# Reading a nanobody's interface with PhzB2, mutant by mutant

The target is phenazine biosynthesis protein PhzB2 from *Pseudomonas aeruginosa*.

Target sequence: MLDNAIPQGFEDAVELRRKNRETVVKYMNTKGQDRLRRHELFVEDGCGGLWTTDTGSPIVIRGKDKLAEHAVWSLKCFPDWEWYNIKVFETDDPNHFWVECDGHGKILFPGYPEGYYENHFLHSFELDDGKIKRNREFMNVFQQLRALSIPVPQIKREGIPT

Starting nanobody, numbered sequentially along the chain: EVQLVESGGGLVQAGGSLRLFCAASGFTFSDSRMSWLRQAPGKRREWVALINKESKPFYADSVKDRFTISRDNAKNTVSLQMNSLKPEDTAIYFCARNKGGGASANDADYAYWGQGTQVTVSS

Modelled complex:
């Protein structure tokens, strides 16, 4: 075959990547009351959650219905949350994306003093034909502990070469 | 050396207004997050407001819609406009520079403190 035609599988991957990227961008730009419908971006048994925790074990919300319930809690606890400086990174896999971003807002956890919370985030997205299968959030958990007035011990790094 | 100097405190009747100022020196002010905190006699210190590096303000619920925090990066100042003052707003108000991305009543969140300015609201 001597023509320069692009293989069909290549075009399908390009279109799939474009479709998936649109979903990632829509997820990251969802604000305010629209957060209550963000679960609609997931497959039925999709999951999301926080991979960087104070216990070392991920907190995972499984299924569209549970993600919808979580969004109600999230809007109450982070009522003015905003992601910004959003950068979307494609991978060789058209179904896998990374996002760097910053975030800030008030934090209103029951039983804690109200505070201001700011962090730097990484988000991983695994998708299936334009719907999210798994979202993983990675952040500096110490920033959230400080925002909640929880004491954070310091690690001594004596003797580290500079 | 880092200095934070508050001014503008005083005595005011309930329903009145006051504007507090915080003059900063000794650091790159435009890179800072700045907070106001307050402490009434016999009470724990509480966080009141924060203004971040992008000049976006955040408020404790007790002062939201009554207080306005702002910054002037050209003059290295943070101000707190306090309207509709109540007797429970009576406190020493402190300007503070945040260490990082958290702000709460915890003193460990703040790298530097001003000496405070007294606000007294009479009924």
């Amino acid at each position: 075959m001597l023509d320069n035609a692009i293989p069909q599988g290549f075009e399908d991957a390009v279109e799939l990547r474009r479709k998936n990227r649109e979903t990632v961008v829509k997820y990251m730009n969802t604000k305010g009351q629209d957060r209550l419908r963000r679960h609609e971006l997931f497959v039925e048994d999709g999951c999301g959650g926080l991979w960087t925790t104070d216990t070392g074990s991920p907190i995972v919300i499984r299924g569209k219905d549970k993600l919808a319930e979580h969004a109600v809690w999230s809007l109450k606890c982070f009522p003015d949350w905003e992601w910004y400086n959003i950068k979307v990174f494609e991978t060789d896999d058209p179904n896998h994306f990374w996002v760097e971003c910053d975030g800030h807002g008030k934090i209103l956890f029951p039983g804690y003093p109200e505070g201001y919370y700011e962090n730097h985030f990484l988000h991983s997205f695994e998708l299936d034909d334009g719907k999210i299968k798994r979202n993983r959030e990675f952040m500096n958990v110490f920033q959230q502990l400080r925002a909640l007035s929880i004491p954070v011990p310091q690690i001594k790094r004596e003797g580290i070469p500079t | 050396e880092v200095q934070l100097v508050e001014s503008g405190g005083g005595l005011v009747q309930a329903g009145g207004s006051l504007r507090l100022f915080c003059a900063a020196s000794g650091f790159t002010f435009s890179d800072s997050r700045m907070s106001w905190l307050r402490q009434a006699p016999g009470k724990r210190r509480e966080w009141v407001a924060l203004i971040n590096k992008e000049s976006k303000p955040f408020y404790a619920d007790s002062v939201k819609d009554r207080f306005t925090i702002s910054r002037d990066n050209a003059k290295n100042t943070v101000s707190l406009q306090m309207n509709s003052l109540k007797p429970e707003d009576t406190a020493i108000y402190f300007c503070a520079r945040n260490k990082g991305g958290g702000a709460s009543a915890n003193d460990a969140d703040y790298a530097y403190w001003g000496q405070g300015t007294q606000v007294t609201v009479s009924s």

All structures and binding changes here are computational predictions, not experimental observations.

## The CDR3 glycines

The first mutation is G102Q, at a nanobody glycine that only grazes target Y116, Q143 and A147. Per the model, binding moves neither up nor down appreciably, so the starting sequence remains the working design. The glutamine rests against target Q143, R146 and A147 and hydrogen-bonds to the Q143 backbone. Binder Y59 loses its backbone hydrogen bond to target K106, which may offset the gain.

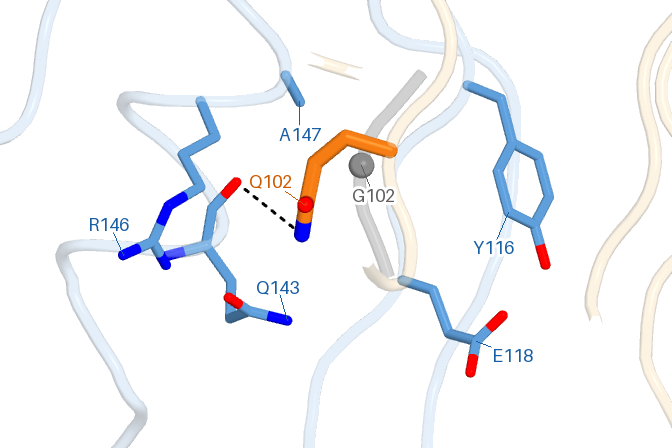
G102Q beside target Q143, R146 and A147, with the old residue gray, the new one orange and the target blue. Here and below, any dashes link polar atoms that lie close in one sampled model; the text counts only contacts that most of the models share.

Next door, G101N changes a glycine whose backbone hydrogen-bonds to that of target E118. Modeling suggests that the binder retains its affinity, and the mutation is not kept. The asparagine contacts target E118 and Q143, perhaps compensating for the loss of both the backbone pairing and binder N52's hydrogen bond to target H104.

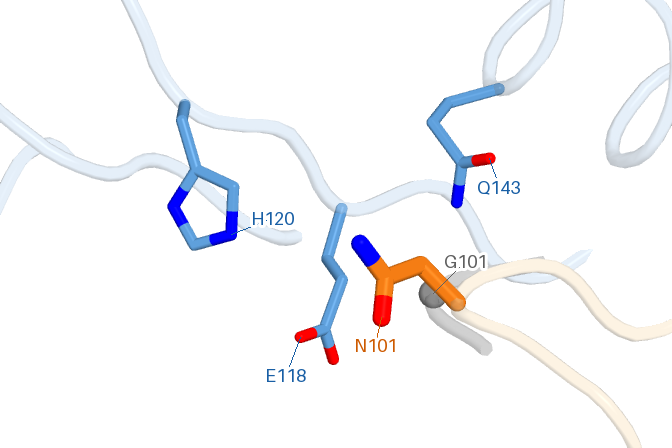
G101N with target E118, H120 and Q143.

## Along the target's strands

L50G removes a CDR2 side chain that lies against target Y116. With this mutation, binding is predicted to weaken sharply. The model cannot place the mutant with confidence; a likely reason is that glycine leaves a gap where leucine covered the aromatic ring.

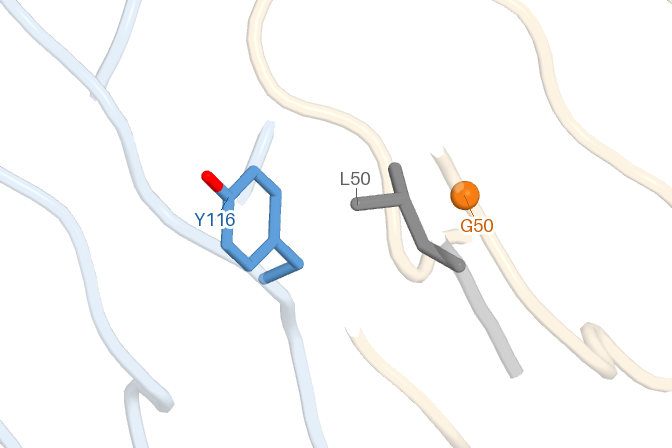
L50G with target Y116.

The next mutant combines L50E, G101Q and D109Y. In the working design, L50 meets target Y116, G101 pairs with the backbone of target E118, and D109 brushes target R146. Per the model, binding drops steeply. No reliable pose emerges. Burying a charge at position 50 could be costly, but the three mutations cannot be judged separately.

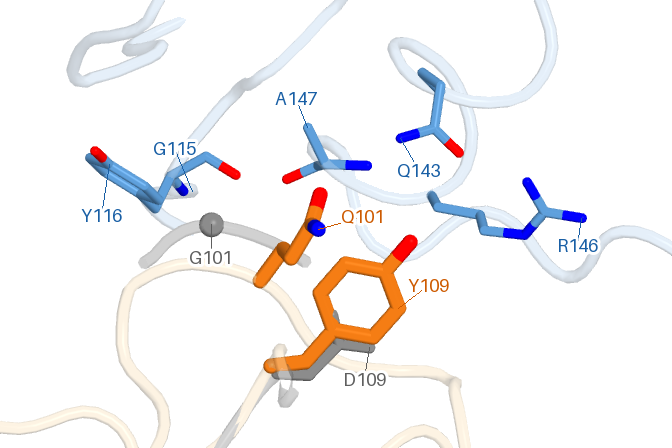
G101Q and D109Y near target Y116, Q143 and R146, with the old binder superimposed on the new pose.

Y59W enlarges a CDR2 residue that makes a backbone hydrogen bond to target K106. Modeling suggests that affinity holds steady, and tyrosine stays. Tryptophan preserves the bond, as expected for a main-chain interaction, although binder R33 no longer nestles against target E118.

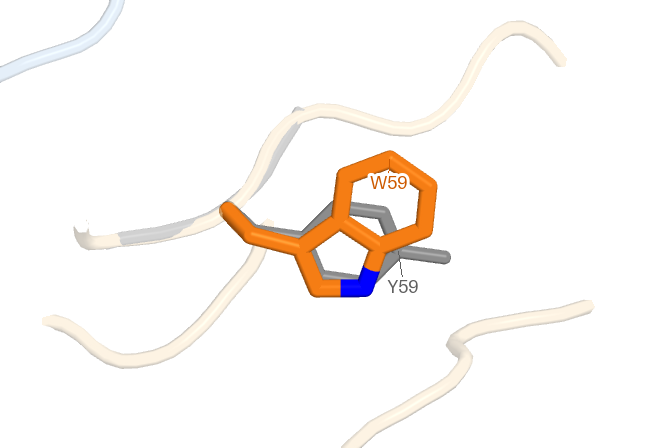
Y59W, with no target residue near enough to draw.

G101H puts a ring on the residue paired with the backbone of target E118. If it is introduced, binding is expected to weaken. The resulting pose is uncertain. Since asparagine is tolerated here, the trouble may be histidine's bulkier, more rigid shape.

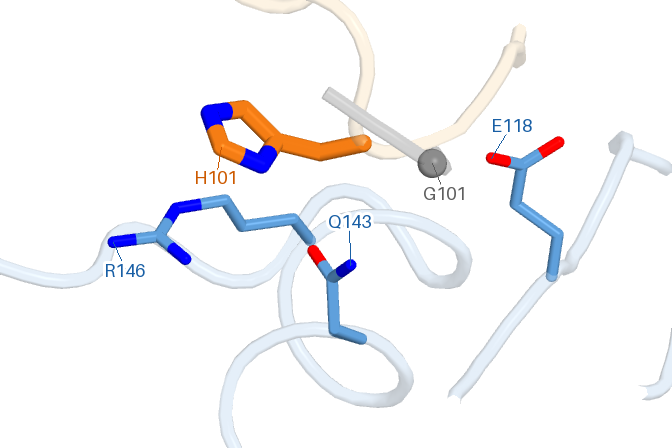
G101H with target E118, Q143 and R146.

## Across the CDR loops

E54I, S104G and D109L arrive together. Binder E54 and D109 only skim target Y84 and R146, respectively, while S104 touches and hydrogen-bonds to target S149. Per the model, binding rises greatly, and this mutant becomes the working design.

I54 now sits against target Y84 and L109 against target R146, while G104 makes only glancing contact with target E114, G115 and S149. Hydrophobic side chains plausibly suit a tyrosine ring and the hydrocarbon stem of an arginine, but this mutant alone cannot apportion the credit.

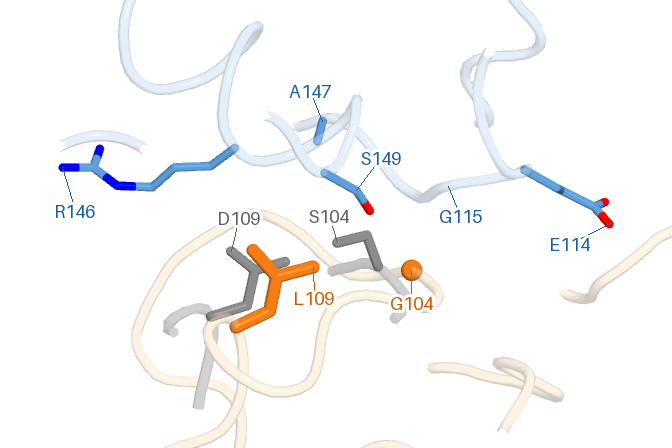
S104G and D109L with target E114, G115, R146, A147 and S149.

A103Y alters a CDR3 alanine that both touches target Y116 and pairs with its backbone. Modeling suggests a large loss of affinity, with no dependable placement of the binder. Backbone pairing holds two chains close together, probably leaving too little room for a tyrosine.

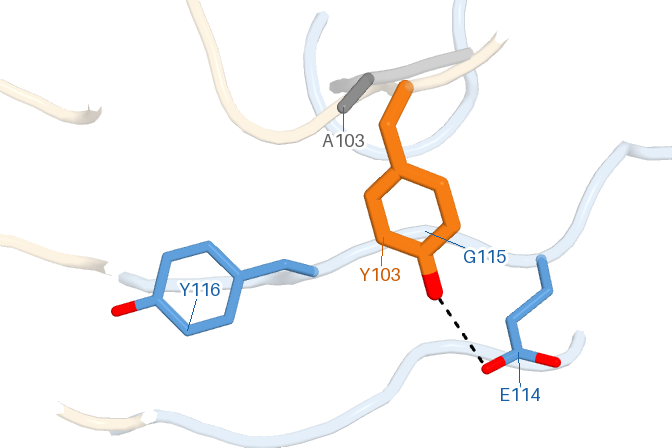
A103Y near target E114, G115 and Y116, with the old binder superimposed on the new pose.

M34I in CDR1 joins K99R and A108S in CDR3, all at positions without sustained target contact. With these mutations, binding is predicted to stay about the same, and none is carried forward. The new residues do not engage the target either. Binder R33 and W47 lose packing against target E118 and G115, respectively, at little apparent cost.

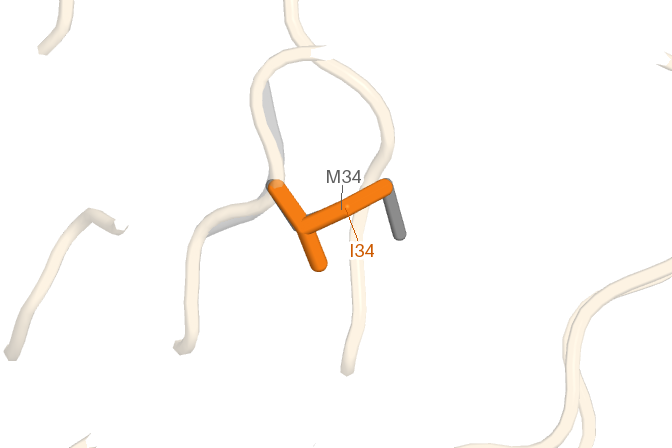
M34I, with no target residue within drawing range.

A103I places a branched side chain on the residue paired with target Y116. Per the model, binding falls far below that of the working design. Again the pose is unresolved. With aromatic and aliphatic replacements faring alike, size is the likely problem.

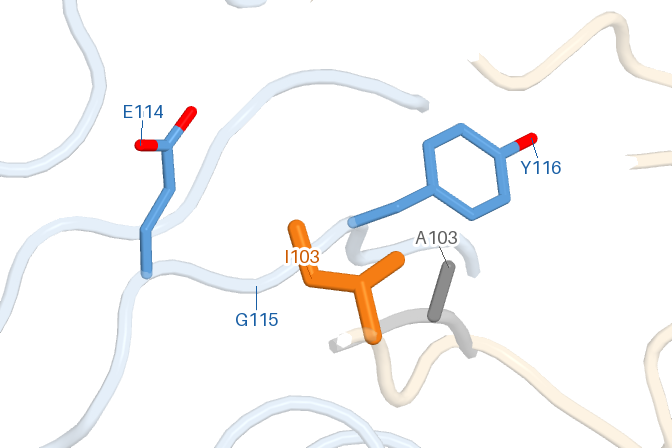
A103I with target E114, G115 and Y116.

## The CDR1 and CDR2 face

I54W replaces the isoleucine resting on target Y84. Modeling suggests that the binder loses a great deal of affinity. Tryptophan still reaches Y84, but binder W47 loses contact with target E114, and binder N52 loses a hydrogen bond to target Y116. The larger side chain may push the surrounding surface out of position.

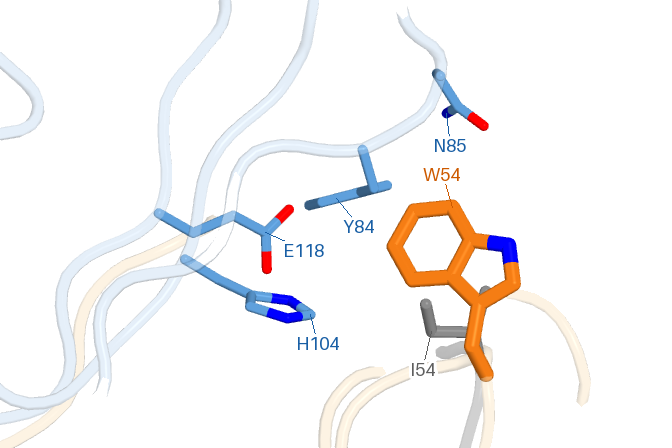
I54W with target Y84, N85, H104 and E118.

R33Y removes the CDR1 arginine that lies against target E118 and forms a salt bridge with it. If it is introduced, binding is expected to weaken. Tyrosine touches target Y116 and E118 and hydrogen-bonds to the latter, but a neutral donor is probably a poor substitute for a complementary charge. Although binder F58 gains contact with target K106, binder W47 and A103 lose their packing against Y116, and I54 leaves target Y84.

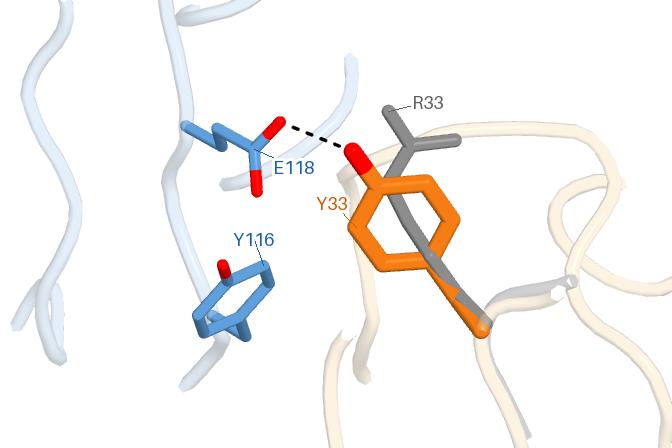
R33Y with target Y116 and E118.

F58Y adds a hydroxyl to a CDR2 ring seated among target D80, H104, G105 and Y116. Per the model, binding moves downward. The ring trades H104 for target K106, and binder W47, I54 and K56 lose contact with target Y116, Y84 and H104, respectively. Accommodating the hydroxyl may shift this whole face, a cost that new contacts from W47 to K106 and from binder A105 to target S149 apparently do not repay.

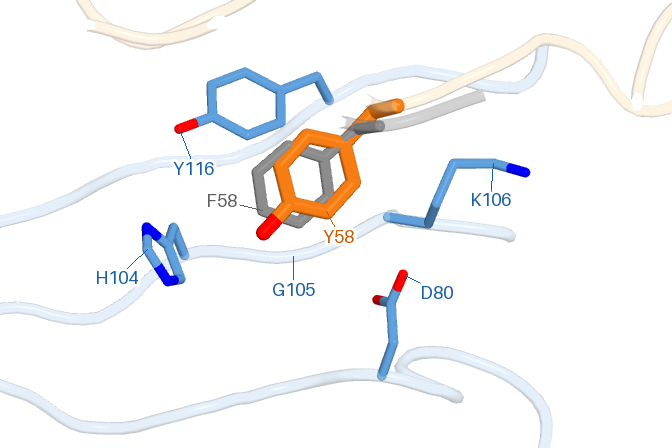
F58Y with target D80, H104, G105, K106 and Y116.

## CDR3 and the region around target A147

A111D adds a charge at a CDR3 position with no lasting target contact. Modeling suggests that affinity is retained, and the working design stays as it is. The aspartate likewise stays clear of the target. Elsewhere, binder F58 picks up target K106 while W47 lets go of target E114, changes that may balance.

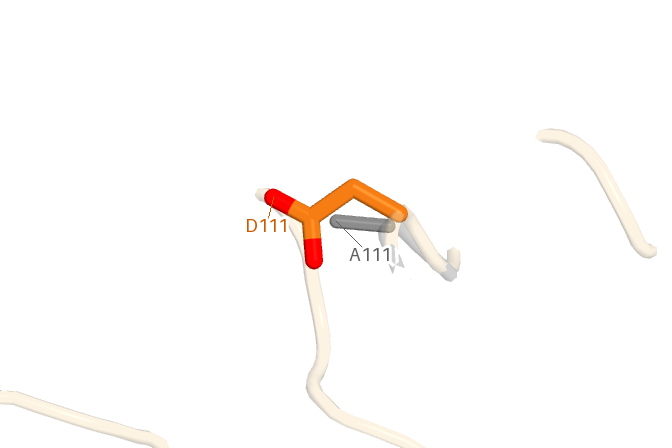
A111D, with no target residue close enough to show.

G104S restores the starting serine where glycine lightly touches target E114, G115 and S149. With this mutation, binding is predicted to improve slightly, and it enters the working design. The hydrogen bond to S149 returns, probably outweighing binder A103's lost packing against target Y116. This suggests that the earlier triple mutant owes its gain to E54I, D109L or both.

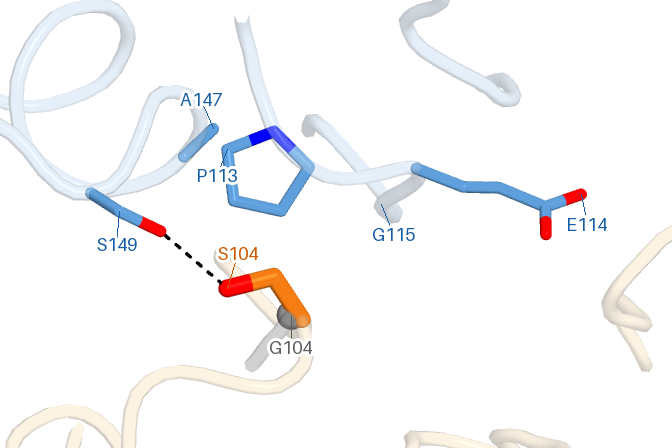
G104S with target P113, E114, G115, A147 and S149.

G102V replaces a glycine that only grazes target Y116 and A147. Per the model, binding moves upward, and the mutation is kept. Valine settles against target Q143, R146 and A147, while binder L109 loses its packing against R146 and R33 its packing against target E118. Glutamine reaches the same helical patch without benefit, so a compact nonpolar group may fit better, though the two are tested in different backgrounds.

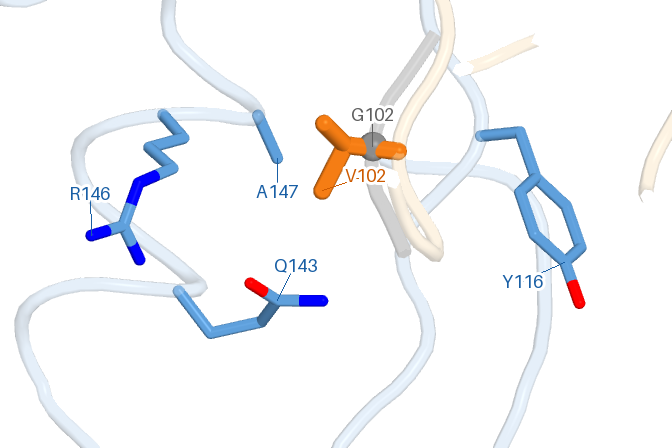
G102V with target Y116, Q143, R146 and A147.

## The whole interface

The best design overall carries E54I, G102V and D109L. It has a confidently modeled interface and is predicted to bind far better than the start.

Final sequence: EVQLVESGGGLVQAGGSLRLFCAASGFTFSDSRMSWLRQAPGKRREWVALINKISKPFYADSVKDRFTISRDNAKNTVSLQMNSLKPEDTAIYFCARNKGGVASANDALYAYWGQGTQVTVSS

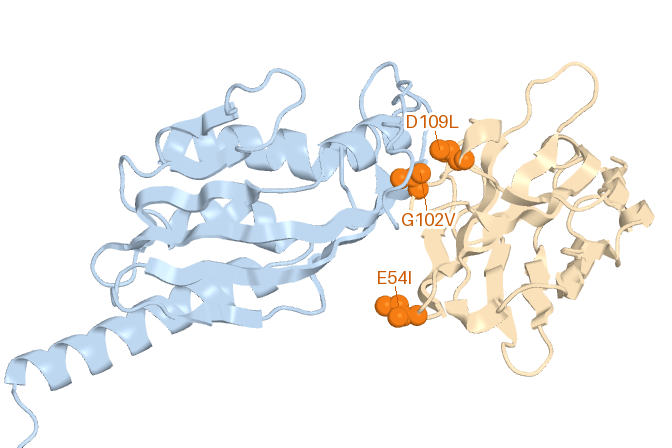
The final complex, with the target pale blue, the binder pale orange and the side chains changed by E54I, G102V and D109L as orange spheres.

The predictions favor a binder that covers target Y116 with hydrophobic side chains, here W47, L50 and F58. Around these they favor complementary charges: binder R33, K56 and D61 opposite target E118, E82 and K106. Binder N52 adds hydrogen bonds to target H104 and Y116.

In CDR3, they favor small residues at 101 and 103 for backbone pairing, valine at 102 against the helix, and serine at 104 to bond with target S149. Isoleucine at 54 and leucine at 109 are favored as a pair, although neither is among the final model's steady contacts, which leaves their benefit partly unexplained.

The changes predicted to hurt are stripping the side chain from 50, replacing the charge at 33 with tyrosine, adding a hydroxyl at 58, and introducing bulk as tryptophan at 54, histidine at 101 or a large residue at 103.